Substitutions in a nanobody designed against fluoroacetyl-CoA thioesterase

The target, fluoroacetyl-CoA thioesterase from Planctomycetaceae: MQDQQPRIGAQHSISFQVESSQAITFSQEAEISVLSTPSLIWFLEQAALQFLQPWLDEKSISVGTHVDVEHLAPTPVGATVNCTAQLIFHDGPVYRFKVEAYAGDEKIAKGLHSRRIIQTSQLVRRLQALETKSRK

The starting nanobody: QVQLVESGGGLVQPRGSLRLSCAASGFTLKIQFMSWYRQAPGKEREMVSTISFRNGNKNYSDSVKGRFTISRDNAKNTVYLHMNSLKPEDTAVYYCNANDNLYNPWGQGTQVTVSS

Co-folded model of the target and the binder:
């Protein structure tokens, strides 16, 4: 077993077509609806999440810990968007990505996203502790 | 227990077709997406296709785009990989993977061999 970690500079991409449920509407009569920033960020996060999947064991997950994204251009409903996550740094359980999105040749987003690998048991213990406190 | 079981692998001639199945069971949370990966000898595991259970979005690697189709049977928590126009370079162990936000299980894999 030579390398059990992804290489710096490796990438993963996902594509989606903008749907009305992912859009913000400025005018119903003029049919002006464009991809919302929260939905765009979600797909950028998914690219990084899916990048990490083949390196996780069955009882580990990754969680997002930082998002710093610029939404550079509007994108109408029906357009196809390509989101790419490129690994630029990792240290222990922390992985940092350069994320970008394009609609055709137009860059519509750029930024950074960090994820942390955690064991499922750690998360479950934390959630159970929170549930116990909320009962008080 | 969450569990993934692949089936449908085998030996096939070039330009042939196969359908892989992955059945998911034991999930208490809603599955977010399921994926097919493959690994040829001496190579890294690579993504082949992913389907989102959230919105039905499908993604394919460039090497299989136009030849492979992922689909889902909503009633059975089962995904399929329809592989057409198979080439010797598609020879690999194919793995199913799922994510439910809490667990990240893998199947044991199914061998696909495309004869040369």
């Amino acid at each position: 077993m030579q390398d059990q970690q992804p290489r710096i500079g490796a990438q993963h991409s996902i594509s989606f077509q903008v749907e009305s449920s992912q859009a913000i509407t400025f005018s119903q009569e003029a049919e002006i609806s464009v991809l919302s920033t929260p939905s765009l960020i979600w797909f950028l996060e998914q690219a990084a999440l899916q990048f990490l999947q083949p390196w996780l064991d069955e009882k580990s997950i990754s969680v997002g810990t930082h998002v710093d994204v610029e939404h550079l251009a509007p994108t109408p409903v029906g357009a196809t968007v390509n989101c790419t996550a490129q690994l630029i740094f990792h240290d222990g359980p922390v992985y940092r990505f350069k994320v970008e999105a394009y609609a055709g040749d137009e860059k519509i987003a750029k930024g950074l996203h960090s994820r942390r690998i955690i064991q499922t048991s750690q998360l479950v213990r934390r959630l159970q502790a929170l549930e116990t406190k909320s009962r008080k | 227990q969450v569990q993934l079981v692949e089936s449908g692998g085998g030996l096939v001639q070039p330009r042939g077709s196969l359908r892989l199945s992955c059945a998911a069971s034991g999930f208490t949370l809603k599955i977010q997406f399921m994926s097919w990966y493959r690994q040829a000898p001496g190579k890294e595991r690579e993504m082949v296709s992913t389907i989102s259970f959230r919105n039905g979005n499908k993604n394919y690697s460039d090497s299989v785009k136009g030849r492979f189709t992922i689909s889902r049977d909503n009633a059975k928590n089962t995904v399929y990989l329809h592989m057409n126009s198979l080439k010797p370079e598609d020879t690999a162990v194919y793995y199913c993977n799922a994510n439910d936000n809490l667990y990240n299980p893998w199947g044991q894999g199914t061998q696909v061999t495309v004869s040369s």

The site combined a helical stretch of the target (including W42, F43, L49, Q50, Q53 and P54), a nearby strand (I14 to F16), a loop (L56 to K59) and a helix bearing T120. The binder's CDR2 faced the strand and W42, its CDR1 lay on L49, Q50 and Q53, and its CDR3 reached Q53, the loop and T120. Residues are numbered sequentially along each chain, without an antibody scheme.

All structures and outcomes here were predicted by a model, and none was measured. Each variant carried a substitution in the binder and was compared with the incumbent, the best design up to that point.

1. L102K changed a CDR3 leucine that lay against the target's T120 and hydrogen-bonded to it through the backbone. The variant ranked far worse. It had no reliable pose, so its contacts could not be read. The neighbouring target surface was largely nonpolar, and probably offered little to compensate a charged amine.

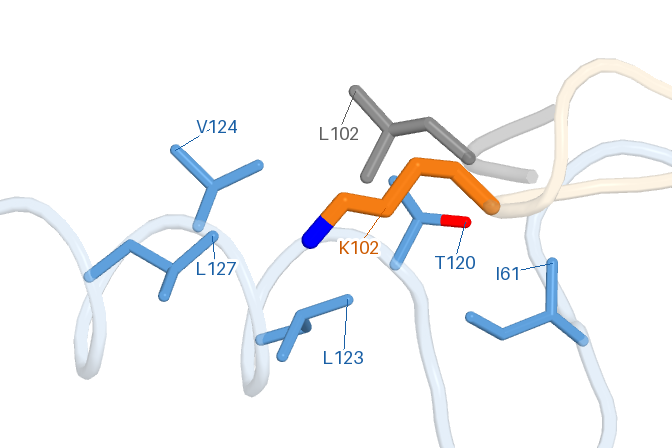
L102K laid onto the earlier design's pose near target I61, T120, L123 and V124, with the old side chain gray, the new one orange and target residues blue. Only one of the repeated predictions is pictured each time, with dashes for its possible hydrogen bonds; the description keeps to bonds found in a majority of the models.

2. N55G removed a CDR2 side chain that only grazed the target's Q22 and F43. The ranking hardly moved, and the starting design remained the incumbent. The glycine made only a faint contact with target E19, suggesting that this position contributed little either way.

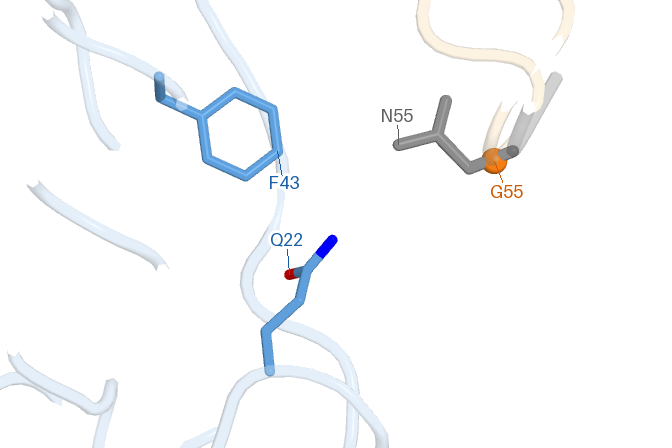
N55G with target Q22 and F43.

3. R54K replaced a CDR2 arginine that rested on the target's W42. This variant ranked better and became the incumbent. The lysine rested on W42 too. Both side chains offer a tryptophan ring an aliphatic stem and a positive charge, and the contacts did not explain the preference for lysine.

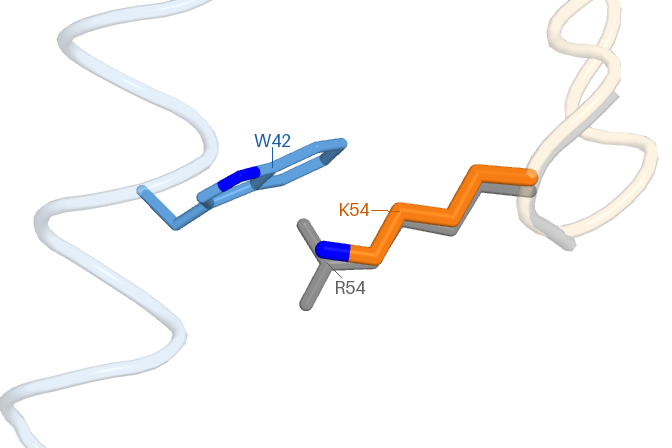
R54K with target W42.

4. L102K was tried on the new incumbent, where the leucine still had its packing and backbone hydrogen bond with target T120. Again the result ranked far worse. No dependable pose emerged, so the change in CDR2 had apparently done nothing to make lysine acceptable in CDR3.

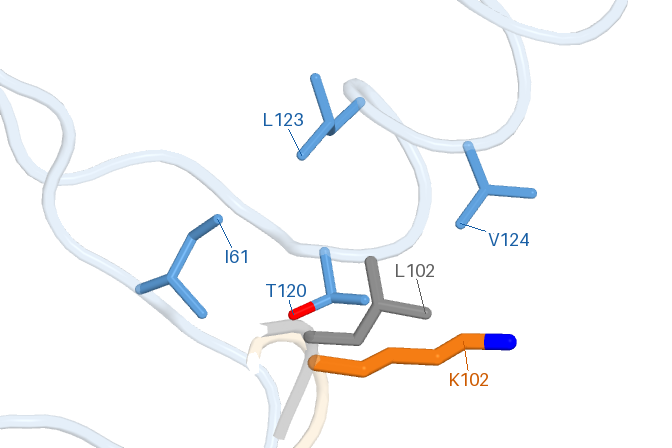
L102K laid onto the earlier design's pose, with target I61, T120, L123 and V124.

5. N57Y put an aromatic ring in place of a CDR2 asparagine that hydrogen-bonded to the backbone of target S15 and touched F16. It ranked far worse than the incumbent. The tyrosine lay against the target's I14, F16, W42 and F43, but the bond to S15 was gone. In CDR3, Y103 lost target K59 and N104 lost target L56. The ring suited its hydrophobic neighbours chemically, but its bulk may have shifted the whole binder.

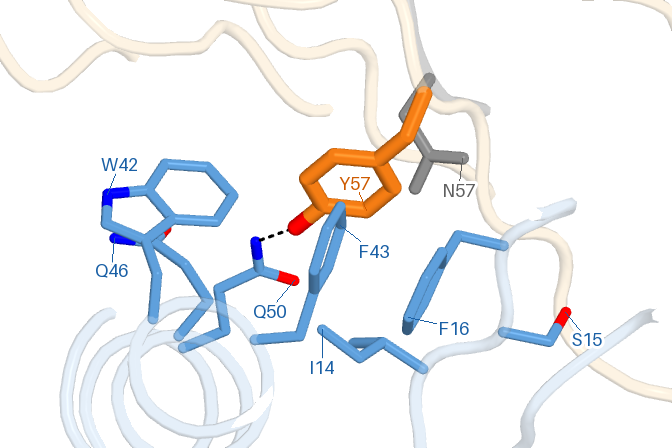
N57Y with target I14, S15, F16, W42 and F43.

6. N99Y altered a CDR3 asparagine that both touched and hydrogen-bonded to the target's Q53. The outcome was a worse ranking. The tyrosine lay on target L49 and I61 instead. Binder N97 lost its packing on Q53, A98 its backbone bond to Q53, and N104 its contact with target L56. Amides pair well because each can donate and accept hydrogen bonds, and the new hydrophobic contacts probably did not make up for disturbing that network.

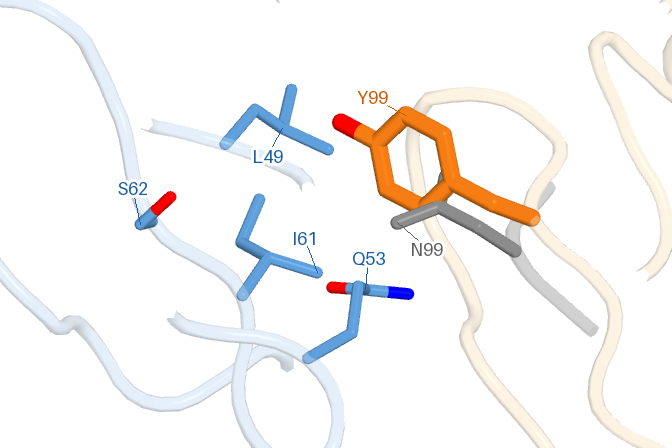
N99Y with target L49, Q53, I61 and S62.

7. K54D reversed the charge of the CDR2 lysine lying on target W42. The variant ranked worse. The aspartate found no lasting contact. Binder Y37 gained target Q53, and M47 and T50 gained target Q50, but F33 left Q53, and both N57 and N59 lost their bonds to the backbone of target S15. A short, negative side chain is a poor partner for a tryptophan face, which may have let the binder slide.

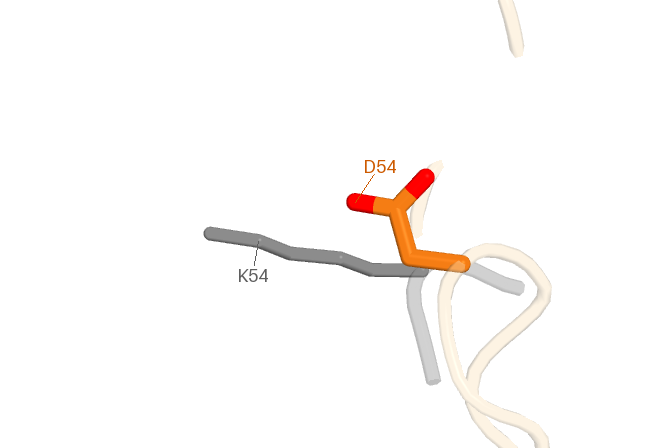
K54D, with the old binder laid onto the new pose and no target residue near enough to draw.

8. N59H exchanged a CDR2 asparagine that touched target I14 and hydrogen-bonded to the backbone of S15. It ranked far worse. The model could not place this variant with confidence. One possible reason is that a rigid, polar ring could neither reproduce the asparagine's bond nor fit well against I14.

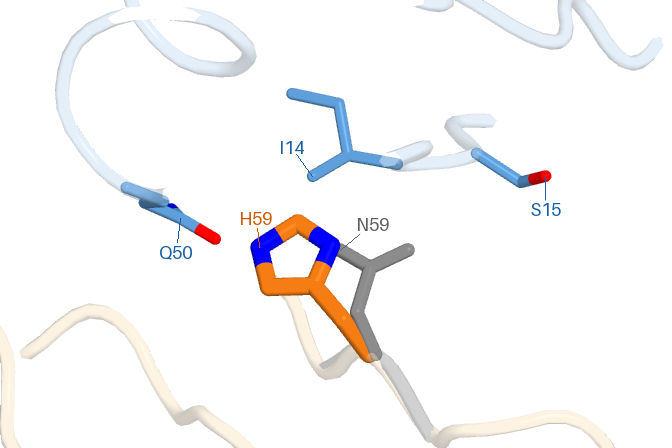
N59H laid onto the earlier design's pose, with target I14, S15 and Q50.

9. N101G removed a CDR3 side chain that merely brushed the target's I61. The variant ranked better, and took over as incumbent with R54K retained. The glycine was just as marginal a contact, so the interface gave no explanation. Glycine permits unusual backbone angles and may have helped the loop present the adjacent L102.

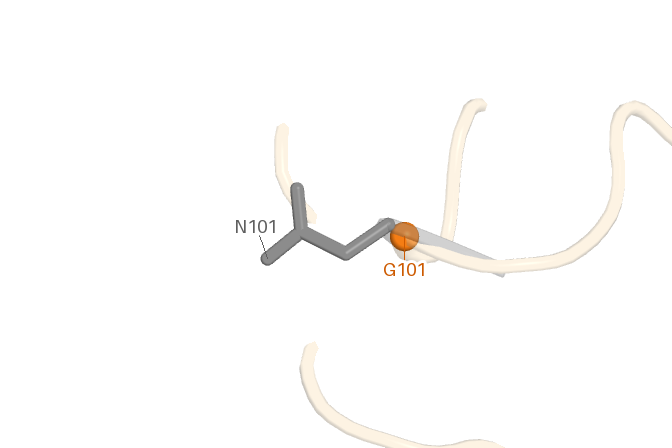
N101G, with no target residue near enough to draw.

10. L102K was now made beside the new glycine, replacing a leucine that still touched and backbone-bonded to target T120. Once more it ranked far worse. The pose was again uncertain, and any added freedom in the loop seemed insufficient to accommodate lysine.

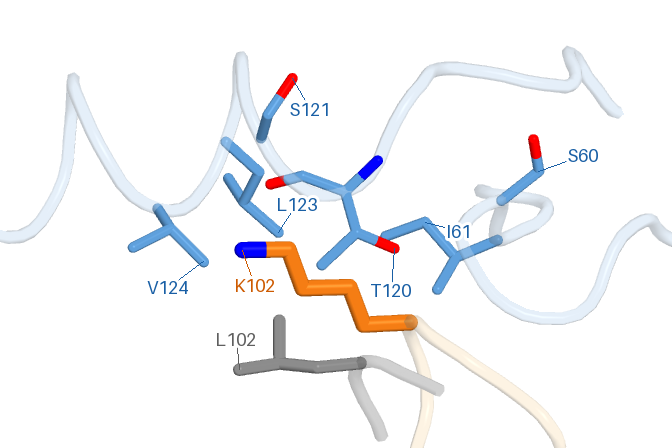
L102K laid onto the earlier design's pose, with target I61, T120, L123 and V124.

11. L102I swapped the same leucine, with the same contacts to target T120, for its isomer. This too ranked far worse. No trustworthy pose was obtained. Isoleucine is uncharged, so charge alone could not account for the position's sensitivity. It branches closer to the backbone than leucine does, and the site probably required leucine's shape as well as its hydrophobicity.

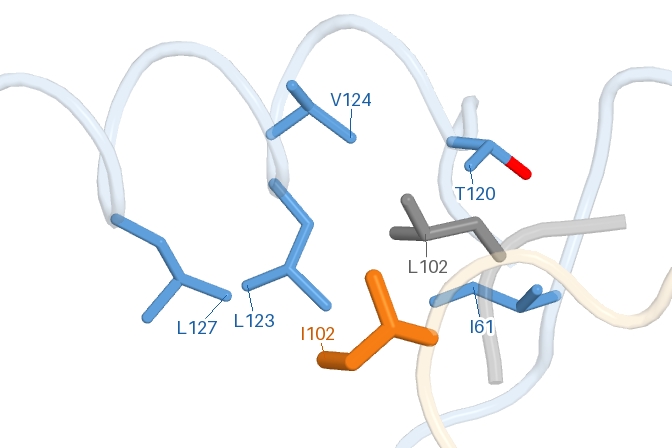
L102I with target I61, T120, L123, V124 and L127.

12. N59I placed a hydrophobic side chain where the CDR2 asparagine touched target I14 and bonded to the S15 backbone. Ranking better, it became the incumbent and carried R54K and N101G forward. The isoleucine gave up the hydrogen bond and nestled against target I14 and F43. Framework Y37 gained hydrogen bonds to the side chain and backbone of target Q50, along with packing on Q53. Meanwhile binder F33 left Q50 and Q53, and K54 left target W42. An aliphatic group probably suited this nonpolar patch better than an amide or histidine's polar ring, though the resettled interface may also have helped.

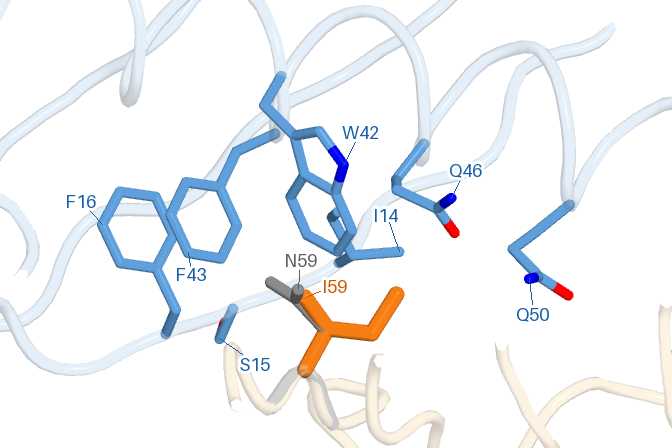
N59I, with the old binder laid onto the new pose, among target I14, S15, F16, F43 and Q50.

13. N104F replaced a CDR3 asparagine that hydrogen-bonded to target Q53 and to the backbone of D57 and S60. It also lay against Q53 and E58, and paired with E58 backbone to backbone. The substitution ranked far worse. The phenylalanine kept only packing, on target Q53 and I61. Binder N97 lost its bond to Q53, Y103 lost target K59, and W106 lost its packing on E58. The amide had probably anchored CDR3 to the target's loop through bonds that a phenyl ring cannot make.

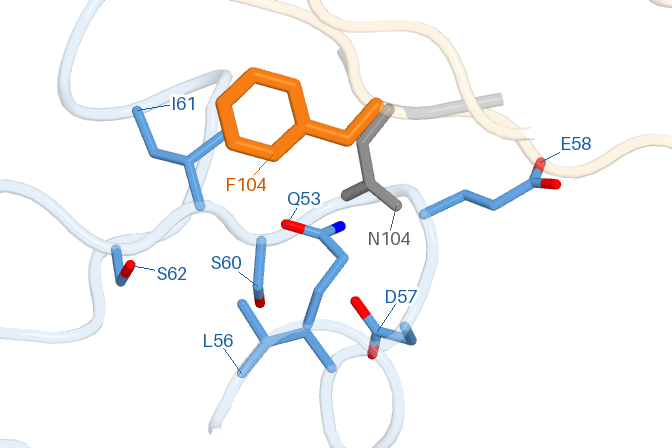
N104F with target Q53, D57, E58, S60 and I61.

14. K54R restored the original CDR2 arginine, at a position that by now had no stable contact with the target. The ranking was essentially unchanged, and the incumbent kept its lysine. The arginine made no stable contact either. Lysine's earlier advantage apparently depended on the earlier pose, in which this position lay on target W42.

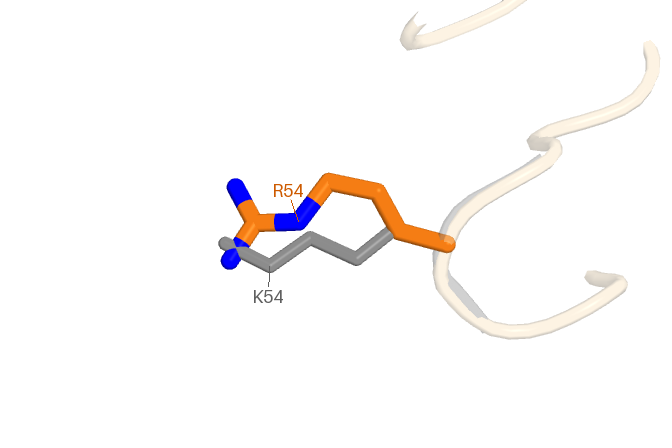
K54R, with no target residue near enough to draw.

15. N97T shortened a CDR3 residue that hydrogen-bonded to target Q53. The variant ranked about level with the incumbent and was not kept. The threonine scarcely reached Q53. Binder L102 lost its packing on target T120, Y103 lost target K59, and N104 lost its bond to the D57 backbone. The contacts did not explain why these losses were tolerated, although N104's remaining bonds may have sufficed.

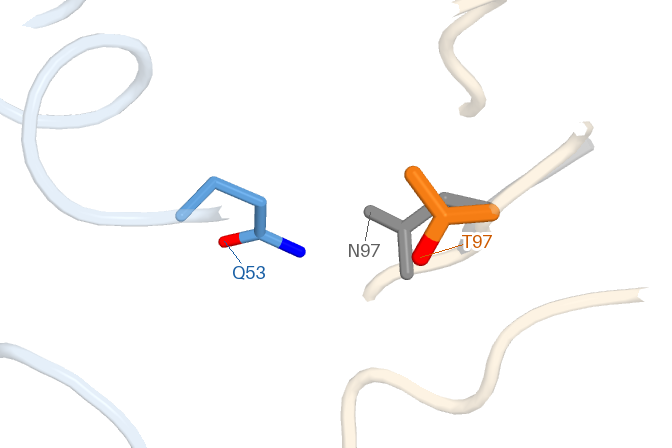
N97T with target Q53.

The best design was therefore variant 12, which combined R54K, N59I and N101G. It ranked far better than the start, and its interface was predicted with confidence.

Its sequence: QVQLVESGGGLVQPRGSLRLSCAASGFTLKIQFMSWYRQAPGKEREMVSTISFKNGNKIYSDSVKGRFTISRDNAKNTVYLHMNSLKPEDTAVYYCNANDGLYNPWGQGTQVTVSS

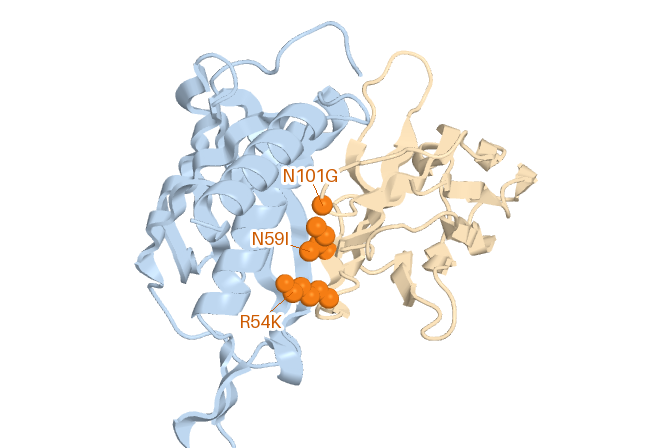
The final complex, with the target pale blue, the binder pale orange and side chains that differ from the start as orange spheres.

For this target, the predictions favored a polar anchor flanked by closely fitted nonpolar contacts. The anchor was binder N104, whose small amide could bond to target Q53 and the backbone of the adjoining loop. On one side, binder 102 needed leucine, which finally lay on target T120, L123 and V124. On the other, binder 59 did best as isoleucine against target I14 and F43, beside a small polar N57 that ended up bonded to target Q22. Binder Y37 and T50 held target Q50, and Y60 and D62 held target S15, but these were never varied. Glycine was favored at binder 101, while positions 55 and 97 tolerated the changes tried, and 54 finally accepted lysine or arginine.

The predictions disfavored aromatic rings in place of the binder's asparagines at 57, 59, 99 and 104, even where a ring found new hydrophobic contacts. They also disfavored lysine or isoleucine at 102, and aspartate at 54 while that position faced the target's W42.